# Substitutions in a minibinder against a CsbD-like protein

The target is a CsbD-like domain-containing protein from Mortierellaceae.

Target sequence: MSSYMGSAKQFVGQKLGSPDMVASGVAQKNQADNILRDATAKTHAEGHGHNVEGQAQKKVGSLTGDKTMYAKGEVNDAIGNAQRSV

Starting binder sequence: SNKWKKDYSKMIKIVLKTFKSDLKKALKENPGISPDDKVGIKIIAKNIAKNIIKKAKKELPKDLLSDKAYDDIEELMAENFPAPIKLAIKKAN

Structure prediction before any mutation:
């Protein structure tokens, strides 16, 4: 079972519409900013992971002549760059 | 010679250029899309991945990659593009 309390992302799924009357705008903004910052950091870290994997795949593909692995390495580099650009 | 590596290095340019331009177009066509619209984001990611493969098949040498390699790469992109798309939507909102 995925816990409703199991991730820092649980606040991303909260609907602010219905309970707006009970929440201060400052508290909601600060929580949303923290969630965005954490999600950005996670996506950037995943991007670095894809860059590392991509470089390894290109190196192995080059040494073995495995052109498909080399191409997958290029794609992983591109995915990592896209993730880190947000 | 490293000629085939030069052809493969075009792949990263195709992916990045197409991702950026297609994402910009998708956000323009879907103003106000919610970053919680998982289905919509997944569709955008799949369409971008499909378009990247279409361009790669057109721009790269005919026999550079097998059909299976293209399918694997398409799936890899479709699985990994939703995260940066979601963040781009959050930052646009």
């Amino acid at each position: 079972m995925s816990s409703y309390m199991g991730s820092a992302k649980q606040f991303v799924g909260q609907k602010l519409g219905s309970p707006d009357m009970v929440a201060s705008g400052v508290a909601q903004k600060n929580q949303a900013d923290n969630i965005l910052r954490d999600a950005t950091a996670k996506t950037h870290a995943e991007g670095h992971g894809h860059n590392v994997e991509g470089q390894a795949q290109k190196k192995v593909g080059s040494l073995t002549g495995d052109k498909t692995m080399y191409a997958k390495g290029e794609v992983n580099d591109a995915i990592g760059n896209a993730q880190r650009s947000v | 010679s490293n000629k085939w590596k030069k052809d493969y290095s075009k792949m990263i340019k195709i992916v990045l250029k197409t991702f950026k331009s297609d994402l910009k177009k998708a956000l323009k066509e879907n103003p106000g899309i919610s970053p919680d619209d998982k289905v919509g984001i997944k569709i955008i990611a799949k369409n971008i991945a499909k378009n990247i493969i279409k361009k790669a098949k057109k721009e790269l040498p005919k026999d550079l990659l097998s059909d299976k390699a293209y399918d694997d790469i398409e799936e890899l992109m479709a699985e990994n593009f939703p995260a940066p798309i979601k963040l781009a939507i959050k930052k646009a909102n």

Every structure and binding effect here is a computed prediction rather than a measurement.

## Binder helices 3 and 1

The first mutant carries L to Y at position 87, in binder helix 3. The starting binder cannot be placed reliably on the target, so the contacts of its L87 are unknown. Tyrosine here — predicted call: worse. The placement stays uncertain and offers no explanation. The start remains the parent sequence, the design on which the next mutant is built.

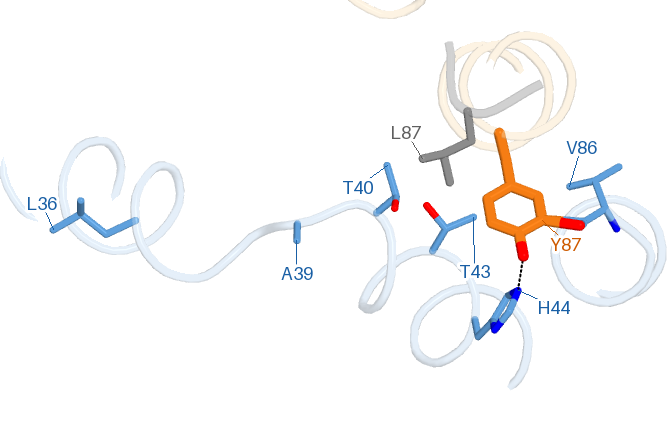
L to Y at position 87 near target A39, T40 and T43, with the old side chain gray, the new one orange and target residues blue. Each close-up shows one of several predicted models, with close polar atoms joined by dashes; some don't hold up in repeat predictions, and the text doesn't count them.

Next is K to W at position 91, also in helix 3 and without assignable contacts. What this mutant does to predicted binding is essentially nothing. There is still no dependable complex to inspect, and lysine stays.

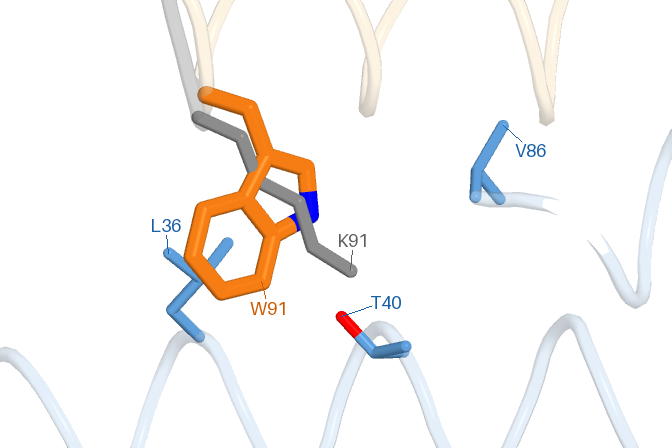
K to W at position 91, with target L36, T40 and V86.

I to K at position 12 replaces a helix 1 residue whose contacts are likewise unknown. Following this substitution, the binder is expected to bind far more tightly. A defined complex now appears, in which binder K12 forms a salt bridge with target D77 and rests against D77 and A78. The charge pair probably helps fix the helix in place, despite the positive charge of target K58 nearby. This mutant becomes the parent sequence.

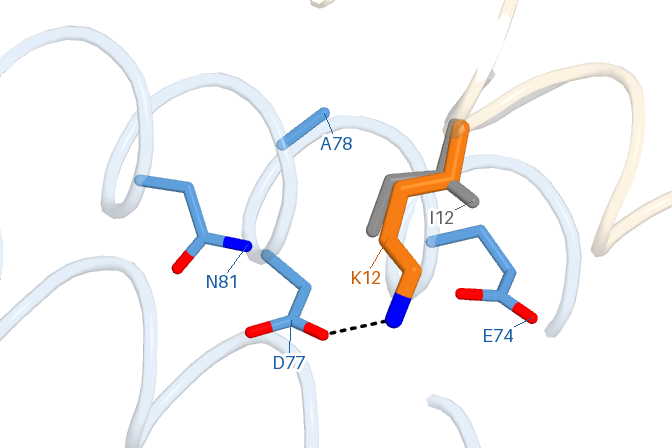
I to K at position 12, with target E74, D77, A78 and N81.

## Helix 3 and the surface around target T43

A to H at position 83 replaces an alanine that only grazes target T43 and E46. Histidine here — predicted call: worse. It hydrogen-bonds to target E46 and binder A69 meets target T68, but binder M77, L87 and K91 lose target I79, A39 and L36, respectively. The ring may displace helix 3 at a cost greater than the bond repays. Alanine stays.

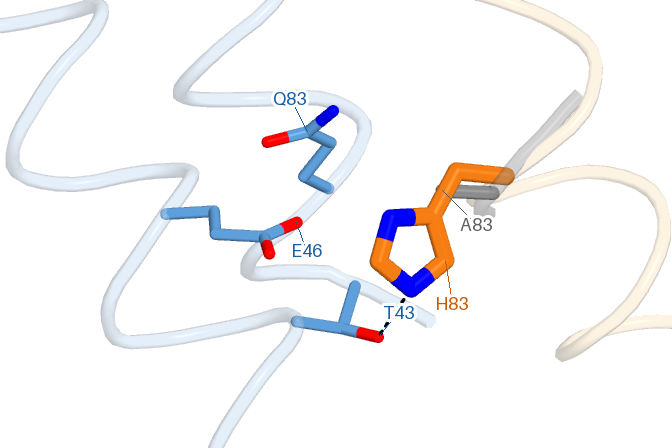
A to H at position 83, with target T43, E46 and Q83.

L to E at position 87 changes a leucine that now nestles among target A39, T40, T43 and V86. What this mutant does to predicted binding, relative to the parent sequence, is reduce it. Glutamate keeps only target V86, and contacts with target L36, K72 and I79 disappear elsewhere. A carboxylate probably suits this methyl-rich patch poorly.

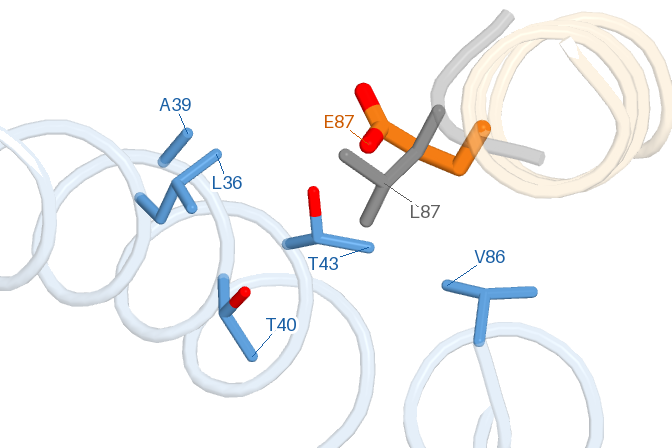
L to E at position 87, with target A39, T40, T43 and V86.

L to A at position 87 shortens the same leucine. Following this substitution, the binder is expected to bind far less tightly. Alanine reaches only target V86, and binder N80 loses its backbone hydrogen bond to target Q83. Being nonpolar seems insufficient without the length to span the patch.

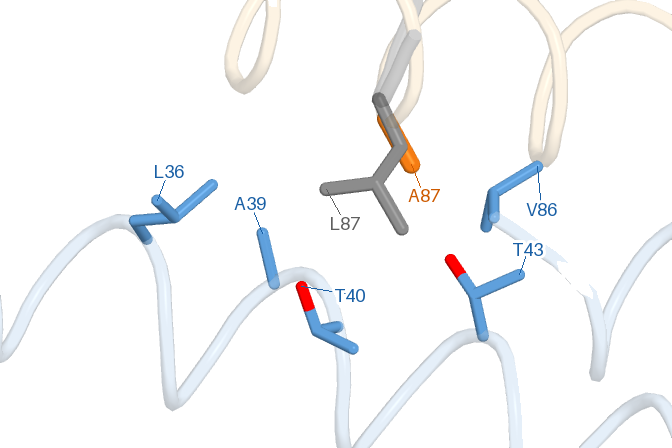
L to A at position 87, with target A39, T40, T43 and V86.

L to Y at position 87 returns, now with binder K12 present and the leucine seated on that patch. Tyrosine in this setting — predicted call: far worse. It retains target T40 and V86 but gives up A39 and T43, and other helix 3 contacts are lost too. The rigid ring probably cannot settle where leucine does, and L87 stays in the binder.

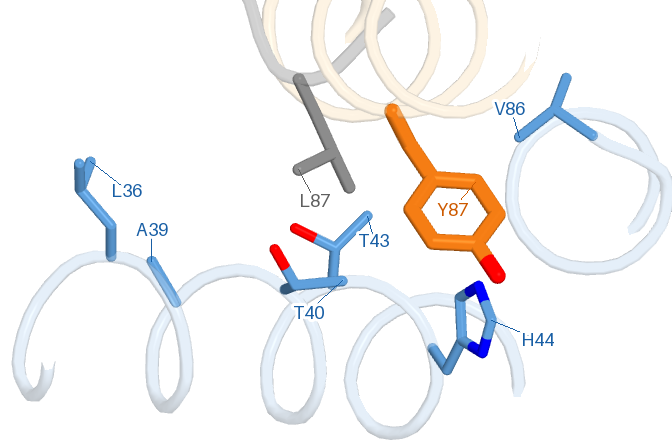
L to Y at position 87, with target T40, T43, H44 and V86.

## Along helix 1 and the end of helix 3

S to K at position 9 replaces a helix 1 serine in faint contact with target E74. The predicted effect on binding is to improve it. Lysine only brushes target Y70 and E74, with no salt bridge, though longer-range attraction to that glutamate may contribute. K9 joins the parent sequence.

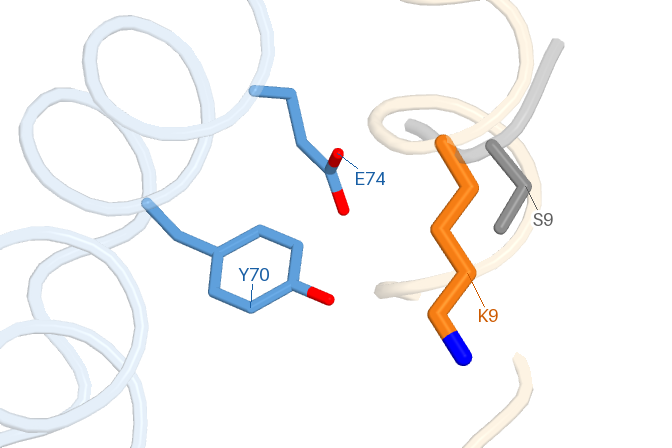
S to K at position 9, with target Y70 and E74.

K to R at position 28 alters a helix 1 residue with no lasting target contact. Following this substitution, the binder is expected to bind about as tightly as the parent sequence. Arginine also stays clear of the target and preserves the charge, which likely explains the result. Lysine is retained.

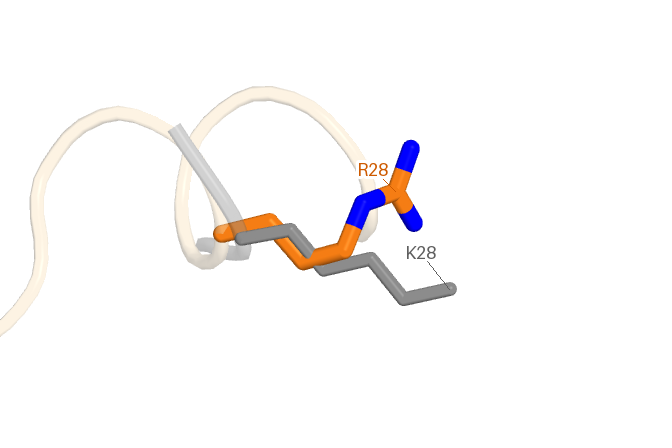
K to R at position 28, with no target residue close enough to draw.

K to L at position 90 replaces a helix 3 lysine that skims target L36 and A39. Leucine here — predicted call: better. It touches the same residues just as lightly, while binder P84 loses target V86, so the contacts do not explain the gain. An uncharged side chain may simply suit these nonpolar neighbours. L90 is carried forward.

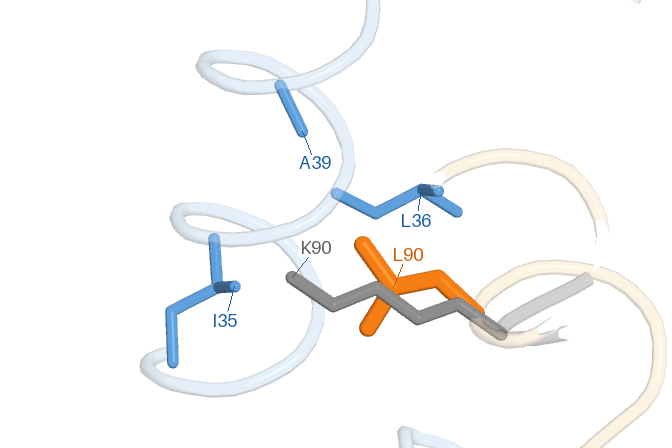
K to L at position 90, with target I35, L36 and A39.

## The surface around target K67 and A71

One mutant combines Y to L at position 8, I to L at position 73 and K to R at position 86. Binder Y8, in helix 1, lies against target K67, Y70 and A71. In helix 3, binder I73 meets target K72 and V75, while binder K86 has no stable partner. What the combination does to predicted binding is improve it.

Binder L8 keeps the tyrosine's partners, L73 adds target A71, and R86 lightly touches target I35 and A39. Nearby contacts rearrange, with binder K9 settling on target Y70 and binder L16 on target A78. The helices may fit together more closely, but no single substitution can take the credit. All three enter the parent sequence.

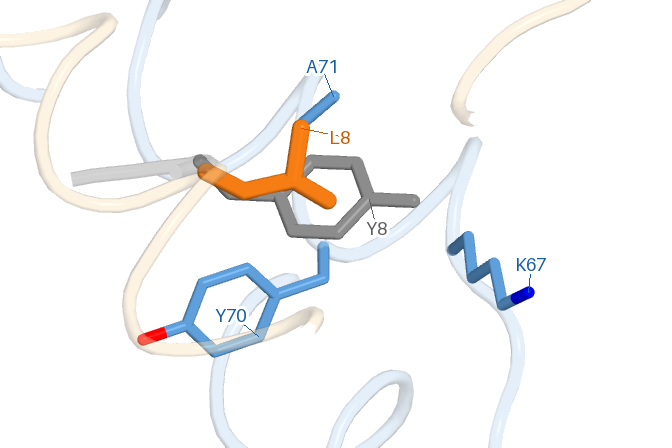
Y to L at position 8, with target K67, Y70 and A71.

W to E at position 4 removes a helix 1 ring resting on target G65, K67 and Y70. Following this substitution, modelled binding is about as tight as before. Glutamate forms a salt bridge with target K67, while binder L8 and K9 lose target A71 and Y70, respectively. The charge pair may offset the lost packing. Tryptophan stays.

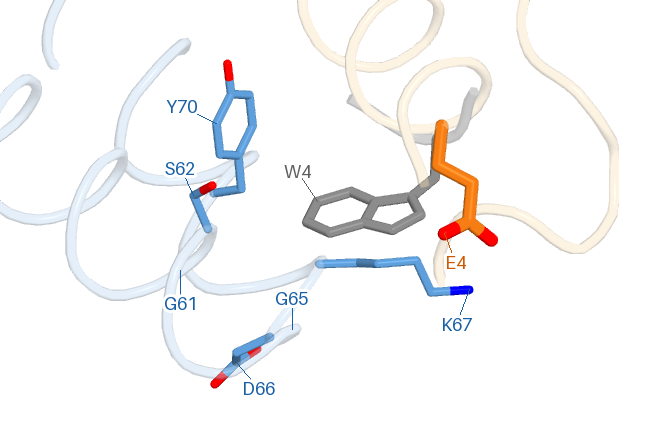
W to E at position 4, with target G65, K67 and Y70.

L to V at position 65 shortens a binder loop residue that contacts target K67 and A71. Valine here — predicted call: no real difference. It holds target K67 and releases A71, suggesting that the loop's reach to that alanine matters little. The parent sequence is unchanged.

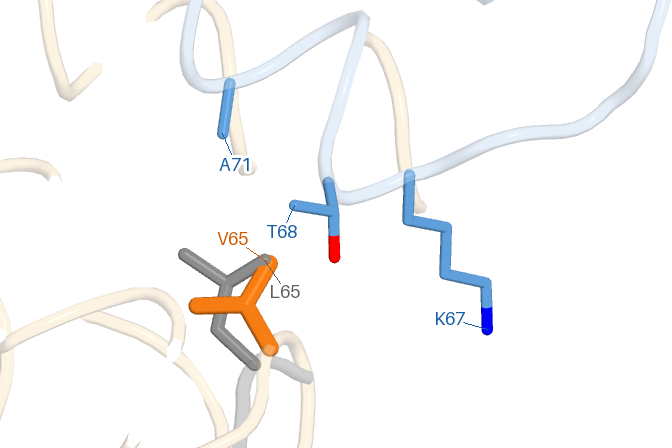
L to V at position 65, with target K67, T68 and A71.

## The patches around target A39 and A78

L to M at position 87 revisits the leucine on target A39, T40, T43 and V86. What this mutant does to predicted binding is reduce it. Methionine keeps all those partners, but binder M77, P84 and K9 lose target I79, T43 and Y70, respectively. A flexible, unbranched chain may seat the helix less precisely, and leucine is kept.

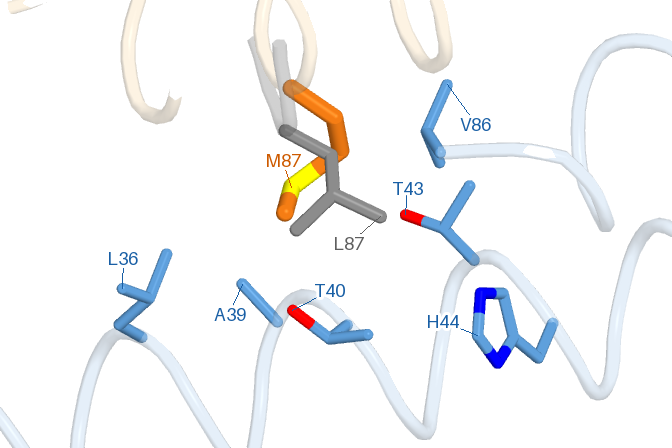
L to M at position 87, with target A39, T40, T43 and V86.

Another mutant joins V to W at position 15, L to V at position 87 and L to Y at position 90. Binder V15, in helix 1, touches target A78, L87 occupies its usual patch, and L90 now leans on target I35. Following these substitutions, the binder is expected to bind far less tightly.

Tryptophan adds target E74 and V75, valine keeps the leucine's partners, and tyrosine adds target L36. Elsewhere, binder L8 loses target K67 and binder K91 no longer packs against target V86. Crowding by the rings or a looser valine fit could be responsible, but their effects cannot be separated. None is kept.

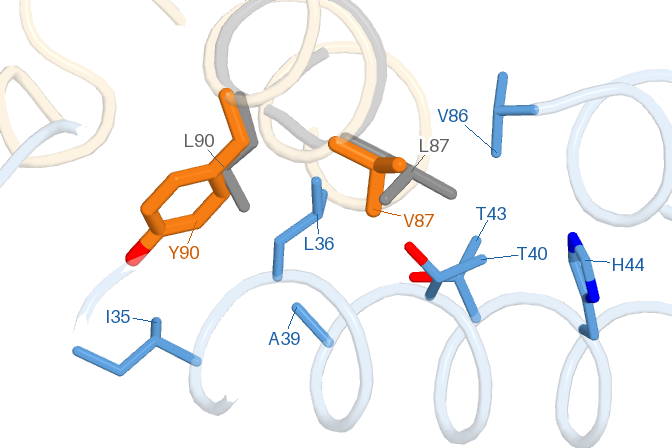
L to V at position 87 and L to Y at position 90, with target I35, L36, A39, T43 and V86.

K to V at position 12, F to L at position 81 and L to Q at position 87 also come together. Binder K12 pairs with target D77 and touches A78, F81 in helix 3 grazes target I79, and L87 sits as before. This combination — predicted call: far worse.

Valine contacts target E74 and A78 but cannot form the salt bridge, and the new leucine still only grazes target I79. Glutamine hydrogen-bonds to target T40 but loses T43, while binder L76 and M77 leave target I79. Losing the charge pair and making position 87 polar are both plausible causes, though neither is isolated here.

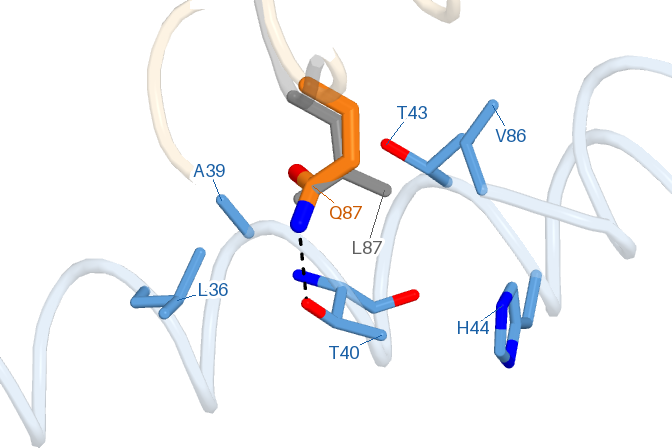
L to Q at position 87, with target A39, T40, T43 and V86.

## The whole interface

The best design is the mutant that introduces L8, L73 and R86 on top of K12, K9 and L90. It is predicted to bind far better than the start, with a confidently modelled interface.

Final binder sequence: SNKWKKDLKKMKKIVLKTFKSDLKKALKENPGISPDDKVGIKIIAKNIAKNIIKKAKKELPKDLLSDKAYDDLEELMAENFPAPIRLAILKAN

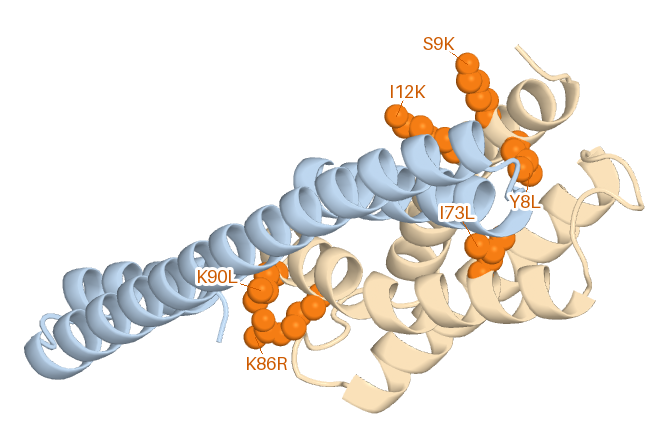
The final complex, with the target pale blue, the binder pale orange and side chains that differ from the start as orange spheres.

The predictions favor two anchors on the binder: lysine at position 12, paired with target D77, and leucine at position 87, fitted among target A39, T40, T43 and V86. Around them, they favor lysine at 9 near target E74 and leucine at 90 beside target I35. Binder L8, L73 and R86 are supported only as a group. Nonpolar binder residues at 15, 16, 19, 76 and 77 cover the target helix from V75 to A82, although none is tested alone. Binder positions 4, 28 and 65 tolerate the substitutions tried.

The predictions argue against histidine at binder position 83 and against alanine, glutamate, tyrosine or even methionine at 87. An added hydrogen bond or a wider set of contacts does not ensure better predicted binding, and preserving the close fit of helix 3 appears to matter more.